# Editing a minibinder against dihydroneopterin aldolase

The target was dihydroneopterin aldolase from Methanosarcinales.

Target sequence: MKHRIISSGEQAVFEAGIKLGALYHQFTGAPISPTSVDSMEKAIEESIALQPYVINITVKIDRDIINARLNKFGYCEIEGRMLDITLITRVGCSTATVRLSYDSKLEYPLMKILQIEEN

Starting binder: GRERERELVVLIYAFFAARFLSPGADPGADIDDLSEEEAREVMARLSRIVSDAELRAALNFMRALVAEEGGSPRFERRMRRIIAIVEAYLRAQQ

Computed backbone of the complex, before any changes:
Amino acid sequence: MKHRIISSGEQAVFEAGIKLGALYHQFTGAPISPTSVDSMEKAIEESIALQPYVINITVKIDRDIINARLNKFGYCEIEGRMLDITLITRVGCSTATVRLSYDSKLEYPLMKILQIEEN
Amino acid sequence: GRERERELVVLIYAFFAARFLSPGADPGADIDDLSEEEAREVMARLSRIVSDAELRAALNFMRALVAEEGGSPRFERRMRRIIAIVEAYLRAQQ
């Protein structure tokens, strides 16, 4: 059986996947409100941007769902369906772009590889 | 008011959650798995941008939230752990 060398593009995708998974685990169930959503998006972006291999991250949390789910304290818990996150990682000369977003057909917060760029 | 307290709770949560985004962190670990040393490290960083008075206000809000409204079991476990950590920090500042 032959073993092939793992490319830096494969490594970049793997790093992006682990970070999206960790982000999903840690922030689903987090408290959020209509007036704190901008702050939460920024806090997630800044936290992830400090991690190894991260080039860029963009986080959007669906305000319409937040407003529809508020309790008497004026907050709700973040759900996976609210999240739209694009993460870009780089390993060596390879850059991976991955996205977490809700797929309405599957009814599932789906993590996808959008592209891998080589230099 | 309530808006500031909600914002503080979100900020405090984000600081604790970010601890688990480090390389080598256990991807299945949760806020209630934090060691005392890890908790102190988080509080050292958080206290640089959130005053003790703000922490007390947020703590009161978090206690009321868990006691009166609650949430999912996962939310409640995380919040109770954060509450305990913030309480220990503020007690040490006396």

All structures and outcomes described here are a model's predictions, unverified by experiment.

## V10->I, A17->K, G70->D

In the binder's first helix, V10 touched target S36 and M40, and A17 touched target F27. The backbone of loop residue G70 hydrogen-bonded to target Y75.

The variant ranked far higher than the start and became the reference, the design to beat. I10 spanned target P31, I32, S33 and S36, while K17 hydrogen-bonded to target Q26. D70 lost glycine's bond, so the longer helix side chains seemed the likelier contributors.

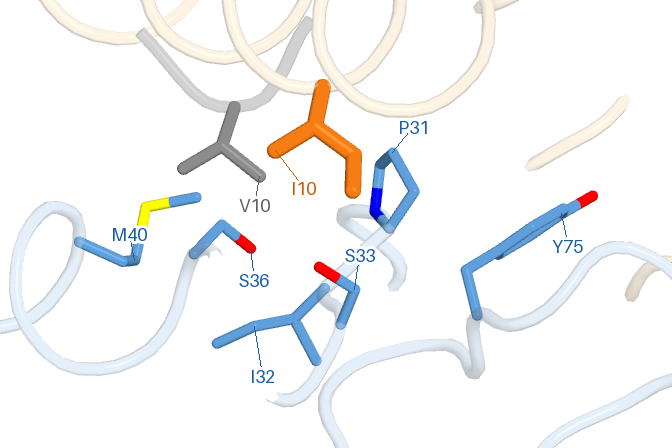
V10->I beside target P31, I32, S33 and S36, with the old side chain gray, the new one orange and target residues blue. These views use one predicted model apiece and draw its polar contacts as dashes; a bond that most other predictions lack is treated as absent in the text.

## I10->V, K17->A

These edits restored the starting residues, replacing I10 along target P31 to S36 and K17 against target Q26 and F27.

Predicted binding weakened. Valine reached only P31 and S36, and alanine only F27. Because D70 remained, the comparison supported I10 and K17 as a pair, without separating them.

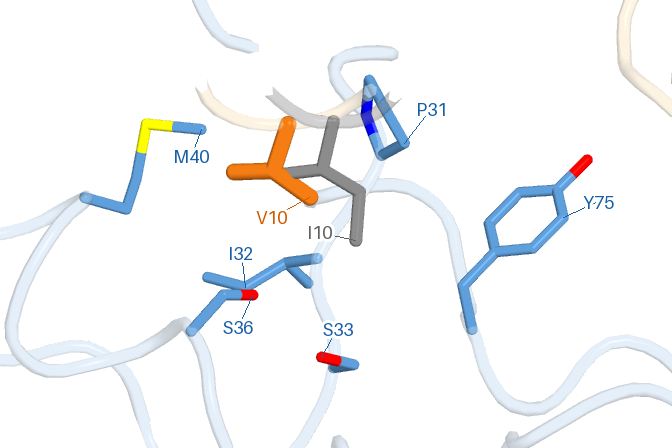
I10->V near target P31, I32, S33 and S36.

## I10->K, S72->Q, F75->Y

Besides I10 on the target's P31 stretch, this variant changed loop residue S72, hydrogen-bonded to target E77, and fourth-helix F75, resting on target P31, Y75 and E77.

It ranked far lower, with no reliable binding arrangement. Burying lysine's charge at a packing position was one plausible cost.

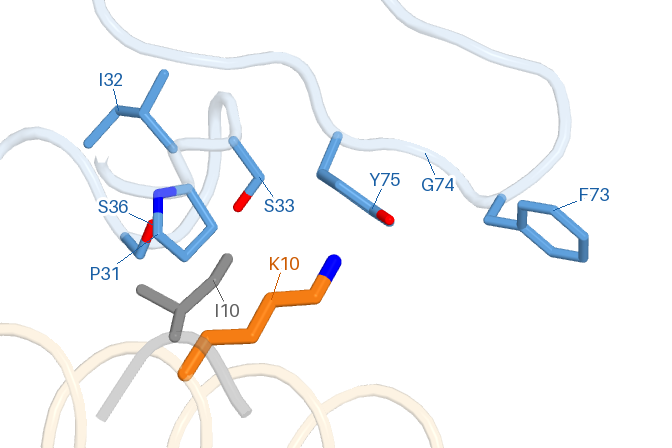
I10->K near target P31, I32, S33 and S36.

## E7->R, Y13->E, K17->R

Along the first helix, E7 hydrogen-bonded to target S33, Y13 covered target A30 and P31, and K17 held target Q26.

The variant was predicted to bind much more weakly, and the binder shifted. R17 still bonded to Q26's backbone, but R7 moved to target S39 and E13 made no lasting contact. A carboxylate was probably a poor substitute for a ring on a nonpolar patch.

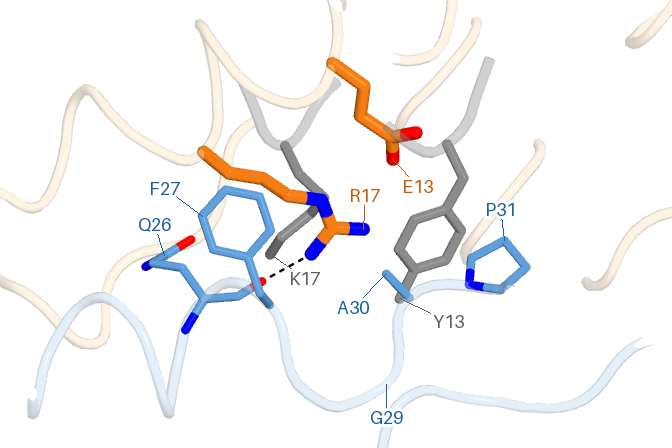
K17->R and Y13->E with target Q26, F27, A30 and P31.

## F20->Y, R78->K

First-helix F20 lay against target Q26, and fourth-helix R78 hydrogen-bonded to the backbone of target H25 and T28.

The ranking hardly changed, and the reference stayed. Y20 kept the ring contact, while K78 lost arginine's bonds. These may have been dispensable, or offset by a new bond from binder R74 to H25.

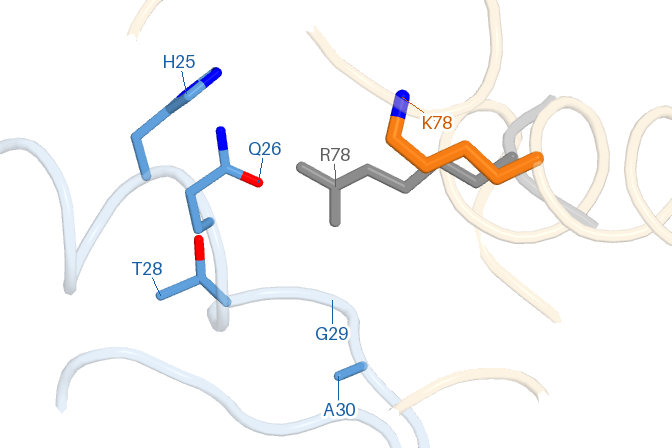
R78->K near target H25 and T28.

## E7->D, A29->E

E7 bonded to target S33 and touched T35. In a binder loop, A29 bonded through its backbone to target Q26.

This pair ranked lower. D7 hydrogen-bonded to both S33 and T35, and E29 kept the backbone bond. Binder R6 traded partners and R74 lost a bond to target T28, but the contacts gave no clear explanation.

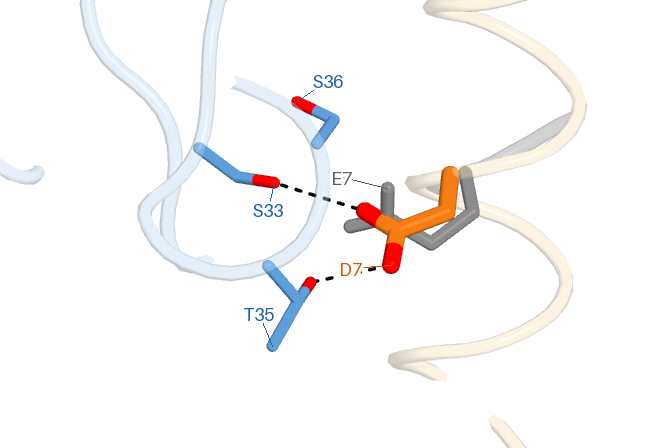
E7->D beside target S33, T35 and S36.

## R6->Y, I10->E

First-helix R6 bonded to the backbone of target F73 and lay along G74 and Y75. One turn away, I10 covered target P31 to S36.

The ranking fell steeply, and the binder could not be placed with confidence. Losing arginine's hydrogen-bond donors and charging position 10 could each have contributed.

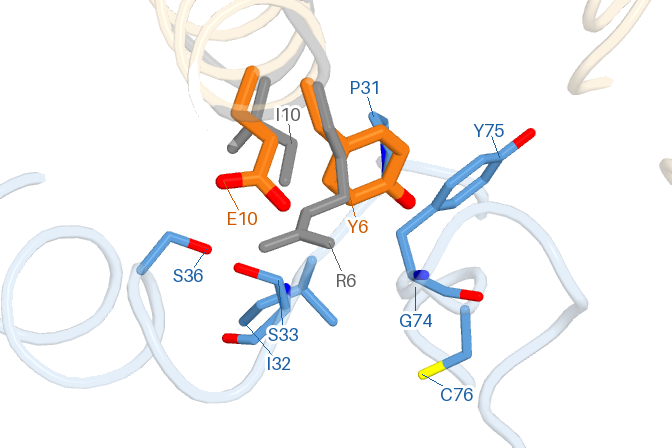
I10->E and R6->Y overlaid on the reference's pose, near target P31, S33, G74 and Y75.

## E7->D, G28->T

Aspartate again replaced E7 beside target S33 and T35, this time with an edit to loop residue G28, which grazed target H25.

Predicted binding tightened, making this the new reference. D7 again bonded to both hydroxyl side chains, and binder R6 bonded to target T35 and G74's backbone. T28 made only glancing contact. Since E7->D appeared in both variants, the difference pointed to their loop edits: a cost from E29, a benefit from T28, or both.

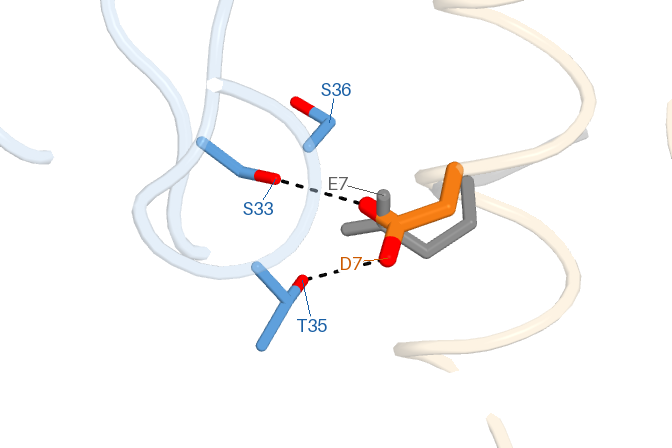
E7->D with target S33, T35 and S36.

## F20->L, E68->P, F75->D

Binder F20 touched target Q26, third-helix E68 formed a salt bridge with target K72, and F75 rested on target P31, Y75 and E77.

The variant ranked far lower and had no dependable placement. Proline could have distorted the helix, and aspartate would have put negative charge near E77.

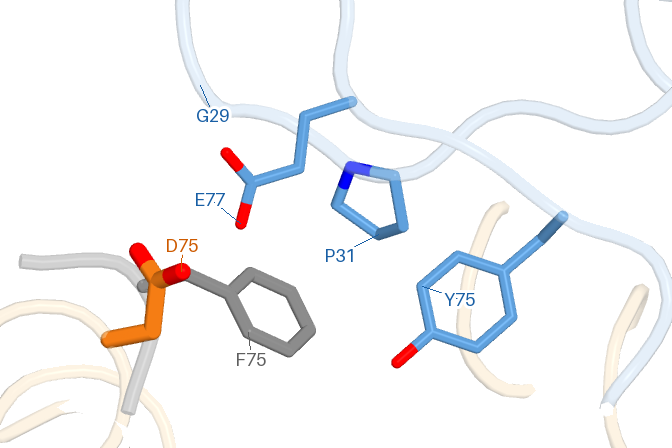
F75->D near target P31, Y75 and E77.

## R6->H, A29->G

R6 bonded to target T35 and G74, while A29's backbone bonded to target Q26.

Much weaker binding was predicted. G29 kept its bond, but H6 touched only target S36. Binder D7 also lost both its original bonds, and I10 left target P31, suggesting that arginine's reach helped position the helix.

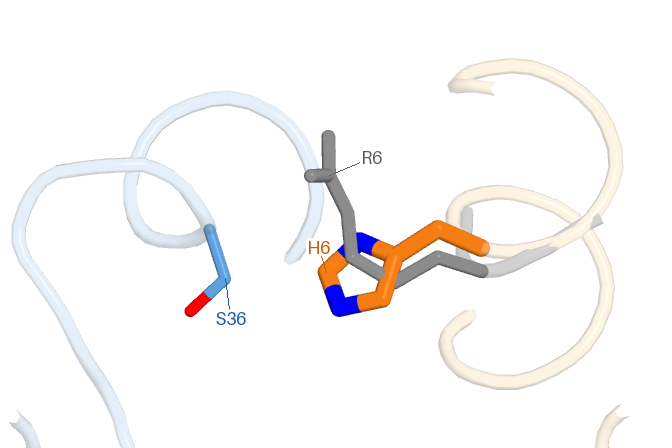
R6->H beside target S36, with the old binder overlaid on the new pose.

## L21->I, P23->L, P27->F

First-helix L21 nestled among target A22, L23, Q26, F27 and I48. In the following loop, P23 touched target L50, and P27's backbone bonded to Q26.

The ranking dropped sharply. I21 retained only Q26 and I48, and the new leucine lost contact, although the phenylalanine reached target K19, A22 and Q51. Isoleucine's earlier branch may have fitted poorly, and removing two prolines may have loosened the loop.

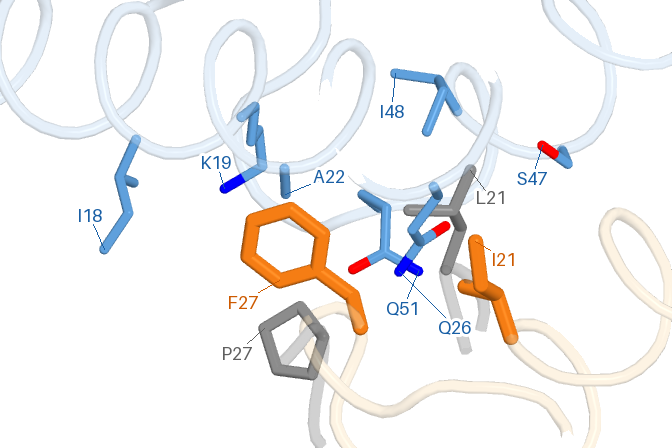
L21->I and P27->F among target K19, A22, Q26, I48 and Q51.

## A25->G, L65->V, F75->L

Loop residue A25 had no regular target partner. Third-helix L65 touched target F73 and Y75, and binder F75 lay on target P31, Y75 and E77.

The variant ranked higher and took over as the reference. Both smaller hydrophobic residues kept their partners, G25 stayed clear of the target, and binder F61 gained contact with target Y75. Less bulk perhaps allowed closer seating, though no edit was isolated.

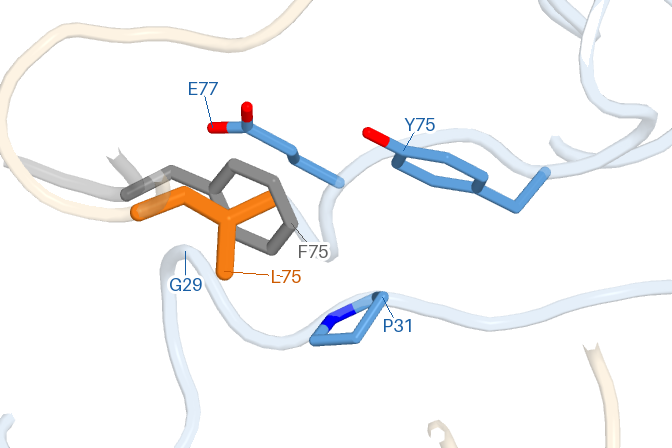
F75->L against target P31, Y75 and E77.

## Y13->V, A29->L, D30->E

Y13 covered target A30 and P31. In the loop, A29 bonded to target Q26, while D30 had no lasting contact.

Binding was predicted to be weaker. L29 kept its backbone bond and E30 gained one to target H25, but V13 reached only P31, and binder K17 lost its bond to Q26. Valine was probably too short for this patch.

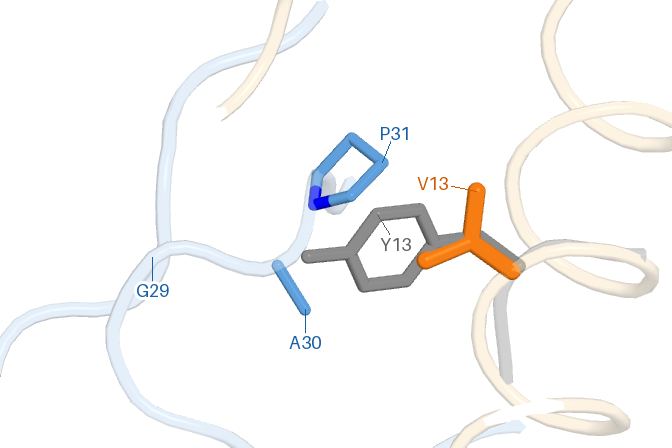
Y13->V near target A30 and P31.

## L8->A, Y13->V

Valine again replaced the ring over target A30 and P31, now alongside an edit to first-helix L8, which had no steady target partner.

This variant ranked far lower. The same contacts with A30 and Q26 disappeared, strengthening the case for tyrosine. A8 stayed off the interface, so any additional cost may have arisen within the binder's fold.

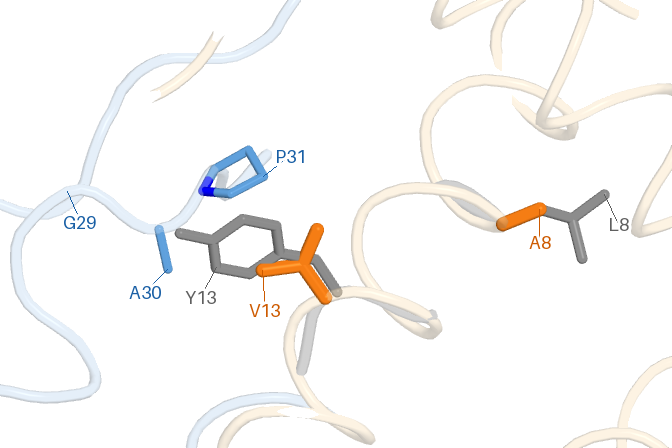
Y13->V and L8->A, with target G29, A30 and P31.

## D7->E, I10->T, D70->N

D7 bonded to target S33 and T35, I10 covered P31 to S36, and D70 touched target K72 and F73.

The variant ranked lower. T10 gained hydrogen bonds to P31's backbone and S36, and N70 gained one to target Y75, but E7 lost its bond to S33. The added polar contacts apparently did not make up for what was removed, including isoleucine's packing.

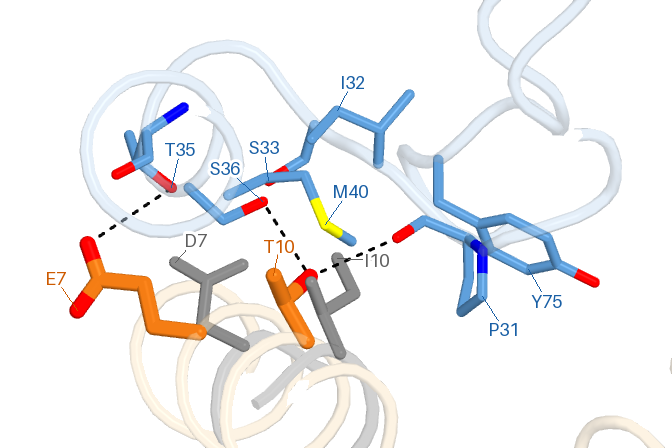
I10->T and D7->E beside target P31, S33, T35 and S36.

## I49->R, S51->T, N60->D

Binder I49 in the second helix, S51 in a loop and N60 in the third helix all lacked steady target contacts.

Predicted binding was essentially unchanged, and the reference was kept. The replacements also stayed off the interface, which probably explained the tolerance for new charges.

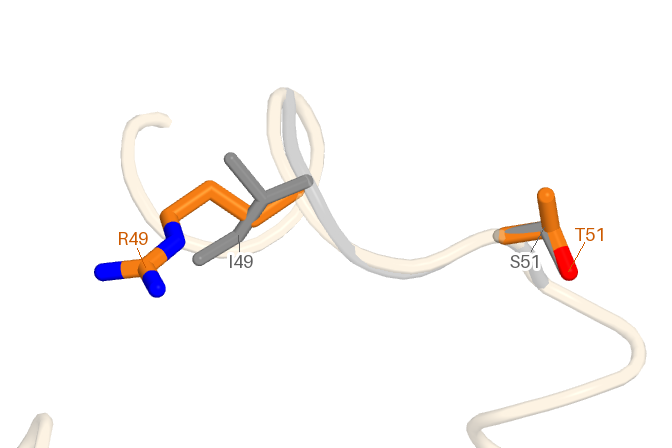
I49->R and S51->T, with no target residue close enough to draw.

## I10->A, D70->P, L75->F

I10 lay along target P31 to S36, D70 against target K72 and F73, and L75 on target P31, Y75 and E77.

A large drop in rank followed. A10 only skimmed the surface and P70 lost contact. F75 kept leucine's partners, but binder F61 left target Y75. As phenylalanine had served in earlier references, the lost packing at 10 and 70 seemed the likelier cause.

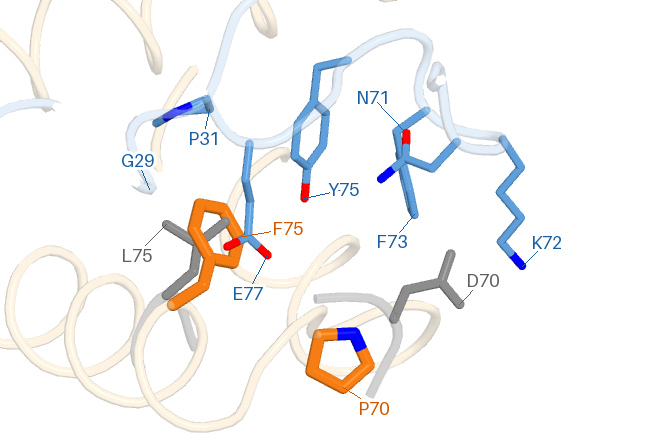
L75->F and D70->P near target P31, K72, F73, Y75 and E77.

## L21->M, V65->W, S72->R

L21 sat in the target's hydrophobic patch around F27 and I48, V65 touched target F73 and Y75, and S72 hydrogen-bonded to target E77.

The variant was predicted to bind far more weakly. M21 lost F27, and R72 exchanged serine's bonds for a salt bridge. W65 bonded to target Y75, but binder R6 and F61 both lost that residue, suggesting crowding by tryptophan.

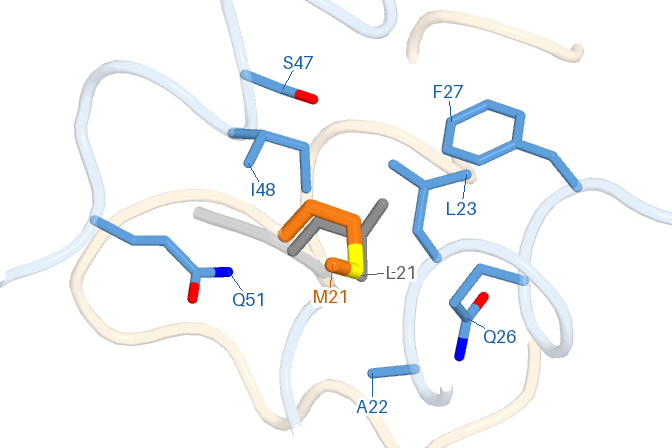
L21->M among target A22, L23, Q26, F27 and I48.

## E5->A, K17->N, S72->T

First-helix E5 had no regular target partner. K17 bonded to target Q26 and lay on Q26 and F27, while S72 bonded to target E77.

The result ranked lower. A5 stayed out of contact and T72 preserved serine's bonds. N17 bonded to Q26's backbone but packed only against F27, so lysine's longer chain may have been missed.

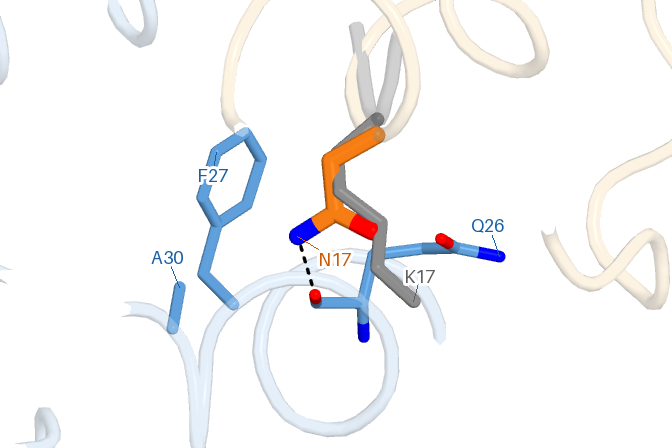
K17->N beside target Q26, F27 and A30.

## The final design

The best design was the reference established by A25->G, L65->V and F75->L, which also carried E7->D, V10->I, A17->K, G28->T and G70->D. It ranked far higher than the start, with a confidently predicted interface.

Final binder: GRERERDLVILIYAFFKARFLSPGGDPTADIDDLSEEEAREVMARLSRIVSDAELRAALNFMRAVVAEEDGSPRLERRMRRIIAIVEAYLRAQQ

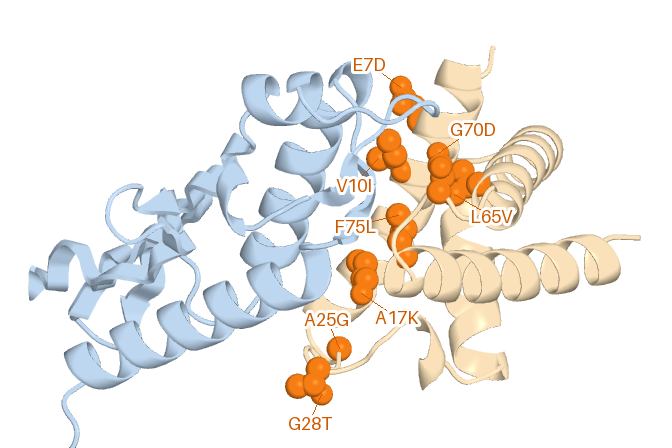
The final complex, with the target pale blue, the binder pale orange and side chains that differ from the start as orange spheres.

## What the target wants from a binder

The predictions favored a first helix with well-fitted side chains: isoleucine at 10 along target P31 to S36, tyrosine at 13 over A30 and P31, and leucine at 21 near F27 and I48. Its polar contacts came from long, basic R6 and short, acidic D7 around target S33, T35 and G74, and from K17 at target Q26.

Around target F73, Y75 and E77, the favored design used modest hydrophobic residues at 65 and 75, supported by binder F61, a small hydroxyl side chain at 72, and E68 paired with target K72.

Most edits came in groups, so the warnings are inferences. The predictions argued against charged, polar or smaller residues at 10, losing the ring at 13, replacing R6 or L21, great bulk at 65, acid at 75, and proline at 68 or 70. Extra hydrogen bonds did not reliably compensate for lost packing.